Redesigning a nanobody against a SnoaL-like protein

The starting design was a nanobody modelled against a bacterial SnoaL-like domain-containing protein. All structures and binding effects here were computed from modelled interfaces, not measured.

Target: MSDSISTFFDAWQIEDANDRLDQITRAVTVGILYDDPRTPNTVTGIDALSHYVGMFSANAPGWSAKVVSKDTIGNVTRANIAFSGLDPDGVEKTQIGQYFVEKEGDLISRMVGFVGTGEQ

Starting nanobody: EVQLVESGGRLVRTGGSLRLSCAASGSSASKYIMGWFRQAPGKEREVVALITGSGSLTWHADFVKGRFTISRDNAKNTVYLQMNSLKPEDTAVYYCAAVVGYDGDDYWGQGTQVTVSS

Predicted structure:
């Protein structure tokens, strides 16, 4: 059984813009609020989120995003995501993102992602 | 593997314009997502704009939308940031980066200072 978090992160490997939009639409509310360290302002709504995700999926074919673990307390889920693939020089990379997720029903209504350590 | 050198930062008046350049070298430099980031004193580094390797897709932060434009010329391995309608809050060190996935393994330039005076 796929949950909305896995459904959303599967969209990160979809290169076709229409298919990606459809996948994201099945995972999030129409008013989705998305933040990560690369989004200085909240990405709001399905179209804006699909465009943002598409920057990476279109540029990194063959990369995947997989949910490694989840923990839920109250209405907040902490999800660890493994992003893996080959960089443009052909070097294998695996990178962990940590996301905090809120839902309305089965659909994601808010996500905040963290990558790296947060210090330079 | 990828080396980046920014140039073009200087002092400009409010309302002025400035074009930053980022010269990229190294194999596959034209295949990376490239970005401009900025860091003001005492603040965290923040993304300003991103562009795909081909240049076909761009993304701009809302705080610069309509004022800044990222572009690239892959024949010259150079990424640009055209900055118009500059404001004092745009004062920062601007960094070019070649984006590698989600973590801090991005390739970074040394930064170029932009100062916007009233």

Numbering is sequential along each chain, with no antibody scheme. The nanobody's first binding loop, CDR1, lay against target P88 and D89 and reached F56 and N59. CDR2 followed the target's helical stretch from H51 to N59, while CDR3 met target W12, R38, F83 and Q95. Framework residues rested near target P40.

1. According to the model, K31A, Y32I, T58L and W59I together greatly decreased binding. In the binder, K31 and Y32 had leaned on target P88, T58 had made a backbone hydrogen bond to target H51, and W59 had covered target P40, Y52 and M55. The candidate had no reliable pose, so lost aromatic packing was only a possible cause.

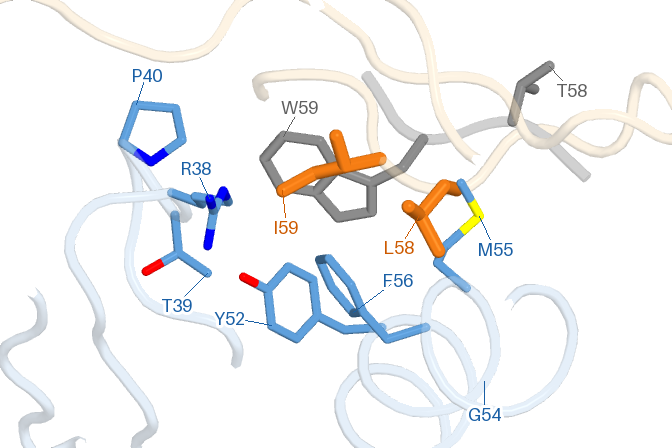
W59I and T58L are overlaid on the earlier pose near target P40, Y52 and M55, with old side chains gray, new ones orange and target residues blue. In every panel, a dashed line is a polar contact in that particular model; the discussion ignores those that don't recur across predictions.

2. Between the working design and the W59Y, G101A candidate, neither was the clearly better predicted binder. Binder Y59 still touched target P40 and M55 and hydrogen-bonded to the H51 backbone. Binder A101 kept its backbone bond to target R38 and reached W63. Gains and losses elsewhere may have evened things out, and the mutations were not kept.

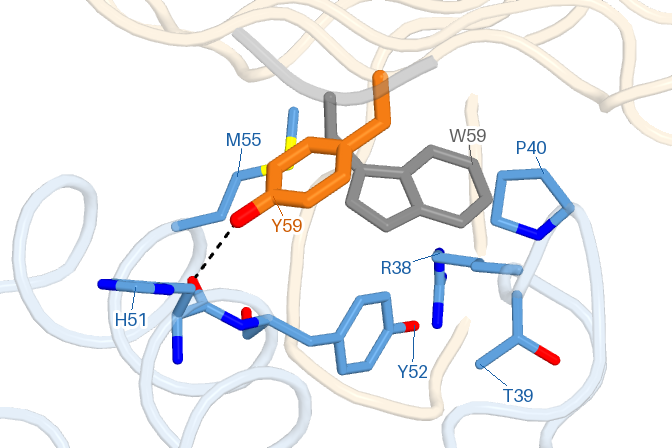
W59Y is shown beside target P40, H51, Y52 and M55.

3. S28I with K31D marked a large predicted regression. Binder S28 had hydrogen-bonded to target D89 and the P88 backbone, with K31 also against that proline. Isoleucine has no hydroxyl, and aspartate might repel target D89, but no dependable pose emerged to check either idea.

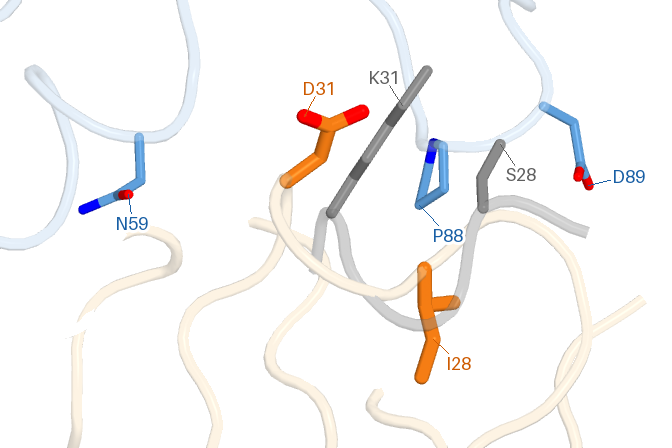
S28I and K31D appear with target N59, P88 and D89.

4. For L50I, I51L, V99S and G101E, the computed verdict was strongly unfavorable. The first three binder positions had only grazed the target, while G101 had bonded through its backbone to target R38. A charged side chain may have fitted poorly there, though the model could not place this candidate with confidence.

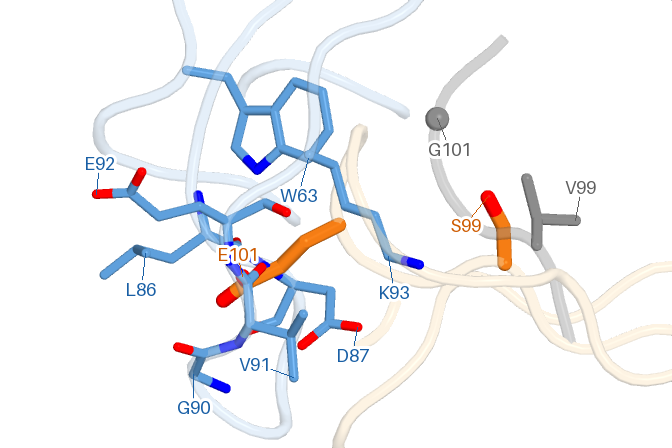
G101E and V99S are overlaid on the earlier pose, with target W63, D87 and K93 among the residues drawn.

5. Introduced together, T58S and D106L compromised predicted affinity. Binder T58 had bonded to target H51 through its backbone, which serine could in principle also do. Leucine could not reproduce the salt bridge from binder D106 to target R38, but with the new pose uncertain, the cause stayed open.

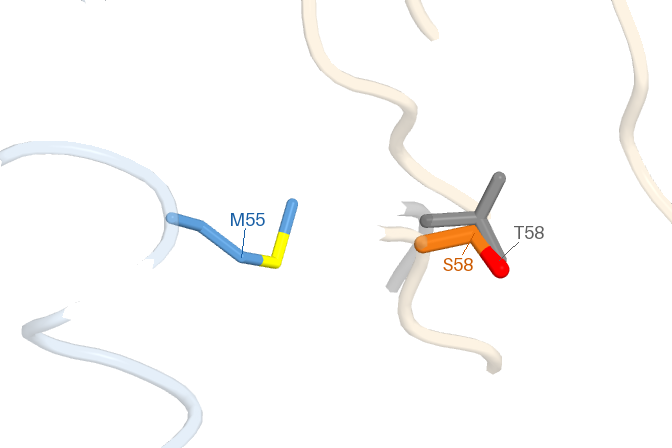
T58S is shown near target M55.

6. The modelled interaction suffered badly with S28V, K31S, T52S and Y102T. Binder S28 and K31 had held target P88, T52 had touched target M55 and N59, and Y102 had rested against target W12 and F83. No convincing pose remained, perhaps partly because threonine cannot fill the space of an aromatic ring.

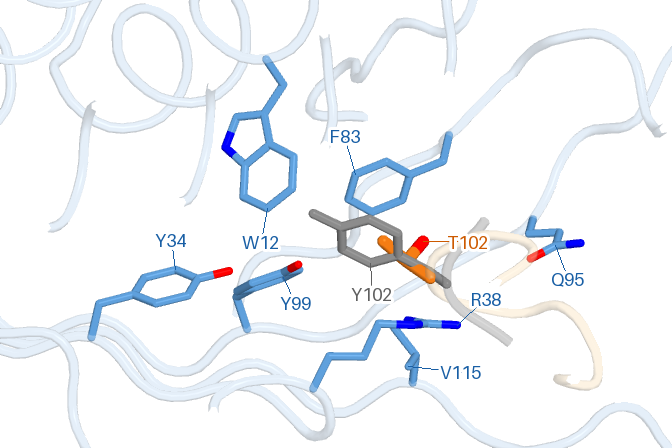
Y102T appears among target W12, F83, Q95 and V115.

7. In the model, K31A, G53S and D105G sharply reduced binding. Binder K31 and G53 had both made backbone hydrogen bonds to target N59, while D105 had only brushed target K93. Exchanging glycines can alter a loop's preferred shape, but the pose was too uncertain to show this.

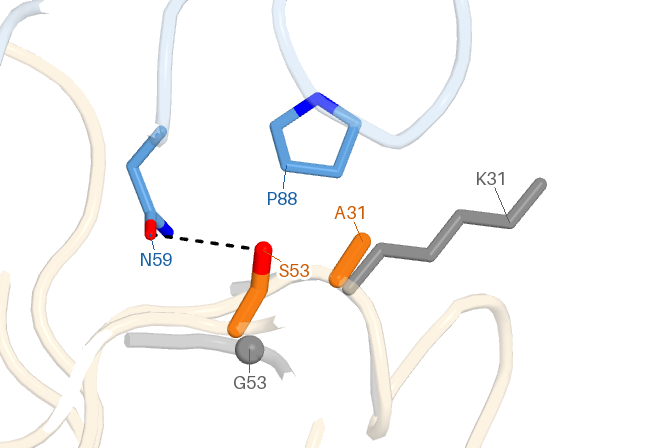
K31A and G53S are drawn with target N59 and P88.

8. Of the working design and the L50Y, V100F, G104E candidate, the better predicted binder was the candidate. Where binder L50 had hardly reached the target, Y50 hydrogen-bonded to the target R38 backbone and met M55. Binder F100 traded target K93 and Q95 for A60, W63, D87 and P88, a largely nonpolar patch suited to a ring. Binder position 104 made no steady contact before or after, so the aromatics seemed the likelier contributors. All three mutations were carried forward.

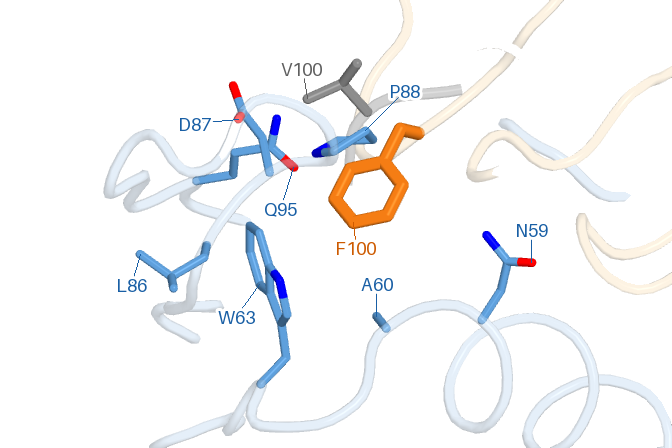
V100F is shown with target A60, W63, D87, P88 and Q95.

9. G53N, L57F, G101Y and D106W amounted to a predicted step back. Binder N53 added a bond to target N59, F57 spread over target H51, G54 and M55, and Y101 reached target F56, A60 and W63. However, binder W106 replaced the salt bridge to target R38 with packing, and Y102 lost its backbone bond to target Q95. The added bulk may have displaced its neighbors.

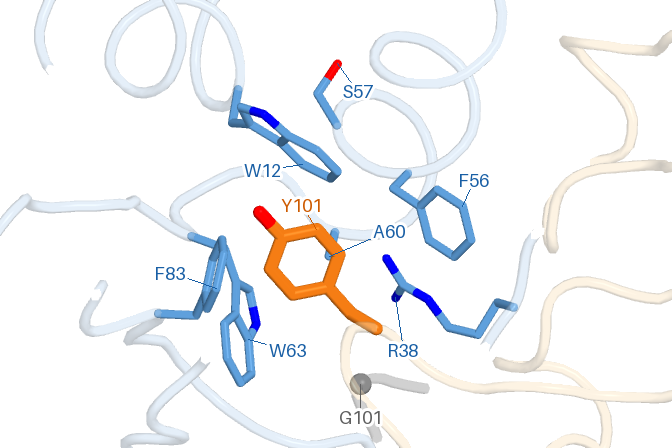
G101Y appears beside target F56, A60 and W63.

10. On K31V with L57I, the model's verdict was unfavorable. Binder V31 kept the contacts with target N59 and P88, and I57 stayed on target M55. Nearby, however, binder S28 lost its hold on target P88 and D89, suggesting an indirect disturbance of CDR1.

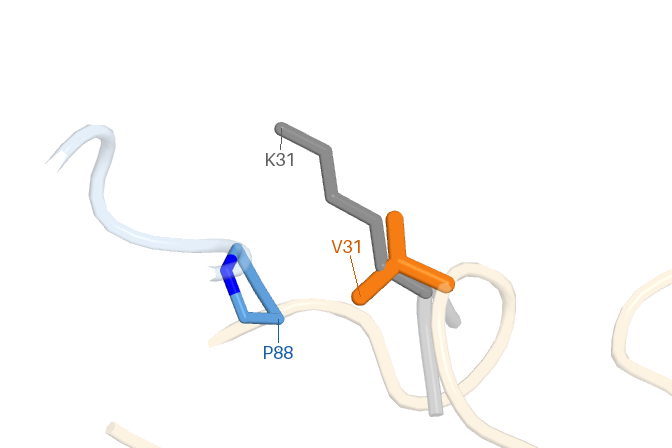
K31V is shown next to target P88.

11. Placed in the working design, Y50L and G53S lowered predicted affinity. Binder L50 touched target R38 but lacked tyrosine's hydrogen bond to that backbone and its contact with target M55. Binder S53 gained a bond to target N59, which apparently did not compensate.

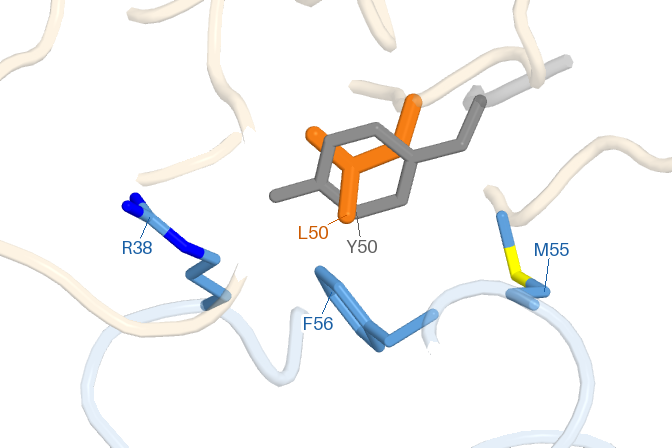
Y50L is drawn with target R38, M55 and F56.

12. The computed interaction suffered heavily under S28G, Y32K and T58M. Binder G28 and K32 no longer held target P88, and M58 lost the backbone bond to target H51. The pose shifted, moving binder F100 from target W63, D87 and P88 toward F56 and N59. The original residues may therefore have helped position the whole nanobody.

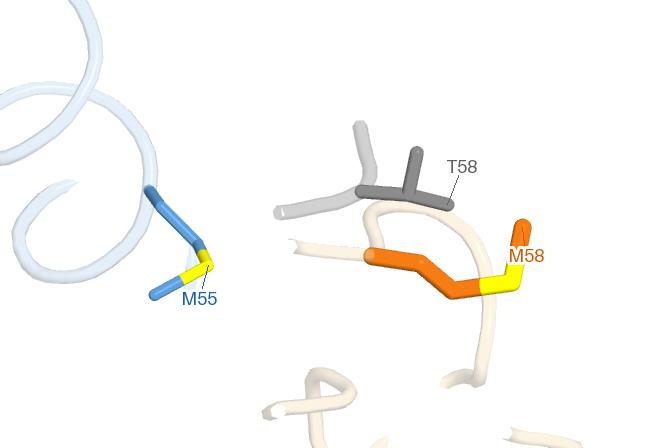
T58M appears near target M55.

13. According to the model, I33F with D103E greatly weakened binding. Binder F33 added target M55 to its contacts with F56 and N59, and E103 engaged target Q95, where aspartate had only skimmed R38. Binder Y102 moved from target G97 and V115 toward W12. These contacts did not explain so large a drop.

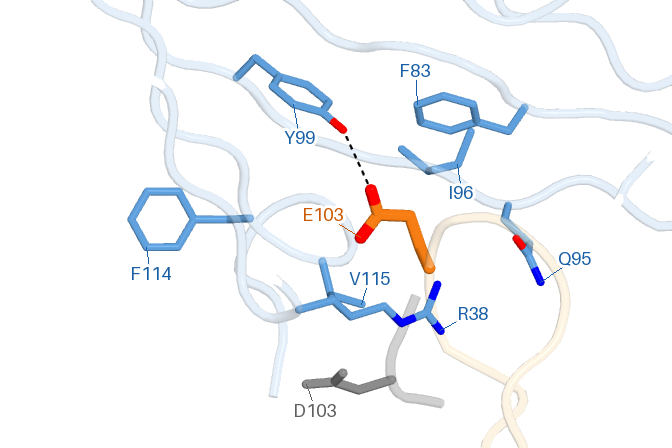
D103E is shown near target R38, Q95 and V115, with the old binder overlaid on the new pose.

14. Between the working design and the F100I, Y102F candidate, the prediction favored the working design. Binder I100 gave up the patch around target W63 and P88, making only a backbone bond to Q95. Binder F102 kept target F83 and its Q95 bond and gained W12, but left I96, G97 and V115. Losing the ring at binder position 100 was a plausible cause.

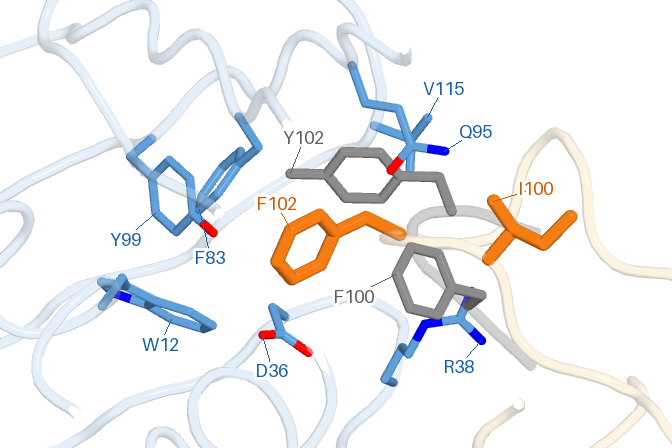
Y102F and F100I appear with target W12, F83, Q95 and V115.

15. S28T, V99F, G101P and Y102F brought a predicted improvement. Binder F99 added target F56 to its R38 contact, P101 swapped a backbone bond to target R38 for packing against F56, N59 and A60, and F102 settled among target W12, A60, W63, F83 and Q95. Binder T28 touched target P88 without serine's hydrogen bonds. Broader nonpolar packing may have outweighed the lost bonds, and all four mutations joined the working design.

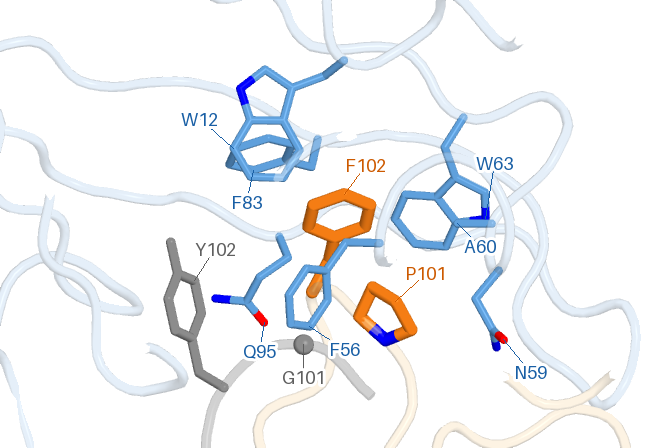
Y102F and G101P are shown among target W12, F56, W63 and F83, with the old binder overlaid on the new pose.

16. For I33H, F99V, P101S and F102Y, the predicted verdict was decidedly unfavorable, with a large drop. Binder I33, F99 and P101 had all touched target F56, and F102 had sat among target W12, W63 and F83. Smaller or more polar replacements probably suited this aromatic surface less well, although no trustworthy pose was available.

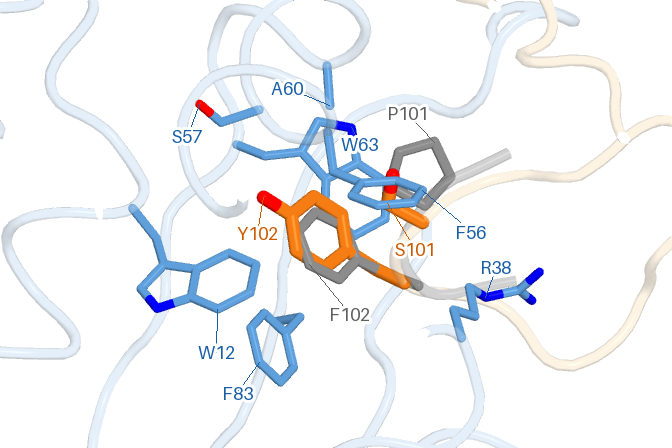
F102Y and P101S are drawn with target W12, F56, W63 and F83.

17. Introduced into the binder, L57I and D106L improved predicted affinity. Binder I57 stayed on target M55, while L106 packed against target R38 in place of the salt bridge. Arginine's nonpolar stem can accommodate leucine, but the contacts offered no clear reason for the gain. Each mutation had appeared in a losing candidate, so context may have mattered. Both were kept.

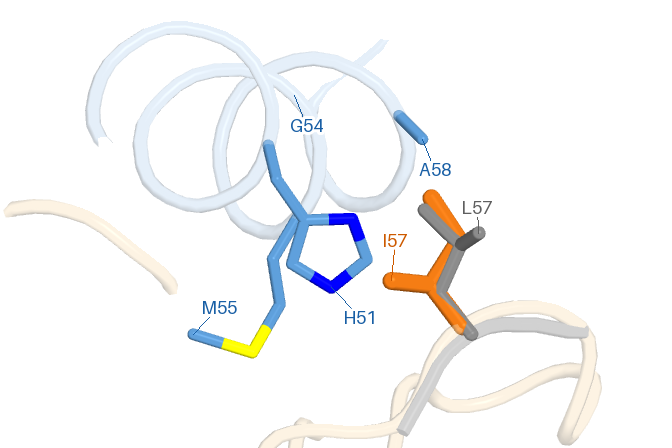
L57I appears beside target H51, G54, M55 and A58.

Candidate 17 was the best design overall, predicted to bind far better than the start and with a confidently modelled interface. It carried S28T, L50Y, L57I, V99F, V100F, G101P, Y102F, G104E and D106L.

Final nanobody: EVQLVESGGRLVRTGGSLRLSCAASGSTASKYIMGWFRQAPGKEREVVAYITGSGSITWHADFVKGRFTISRDNAKNTVYLQMNSLKPEDTAVYYCAAFFPFDEDLYWGQGTQVTVSS

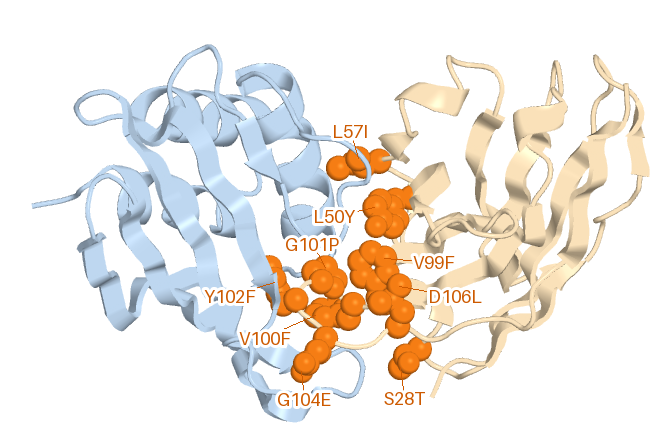
The whole final complex is shown with the target pale blue, the binder pale orange and side chains that differ from the start as orange spheres.

Against this target, the predictions favored a ring-rich, nonpolar CDR3. Binder F99 covered target R38 and F56, F100 met target A60, W63 and P88, P101 fitted against the helix, and F102 reached target W12, W63 and F83. Binder position 106 did not need a negative charge in that setting. In CDR2, the favored residues were tyrosine at 50, long enough to bond to the target R38 backbone, a branched nonpolar residue at 57 against target M55, and an aromatic at 59 over target P40. Backbone bonds from binder K31 and G53 to target N59, and from binder T58 to target H51, persisted in the final design.

The predictions argued against loosening CDR1 from target P88, replacing binder K31, I33 or G53, or removing the rings at binder positions 50, 59, 99, 100 and 102. Because mutations always came in groups, these preferences are inferences. Extra contacts alone were not enough: larger side chains seemed to help when they reached nonpolar target surface while leaving their neighbors well seated.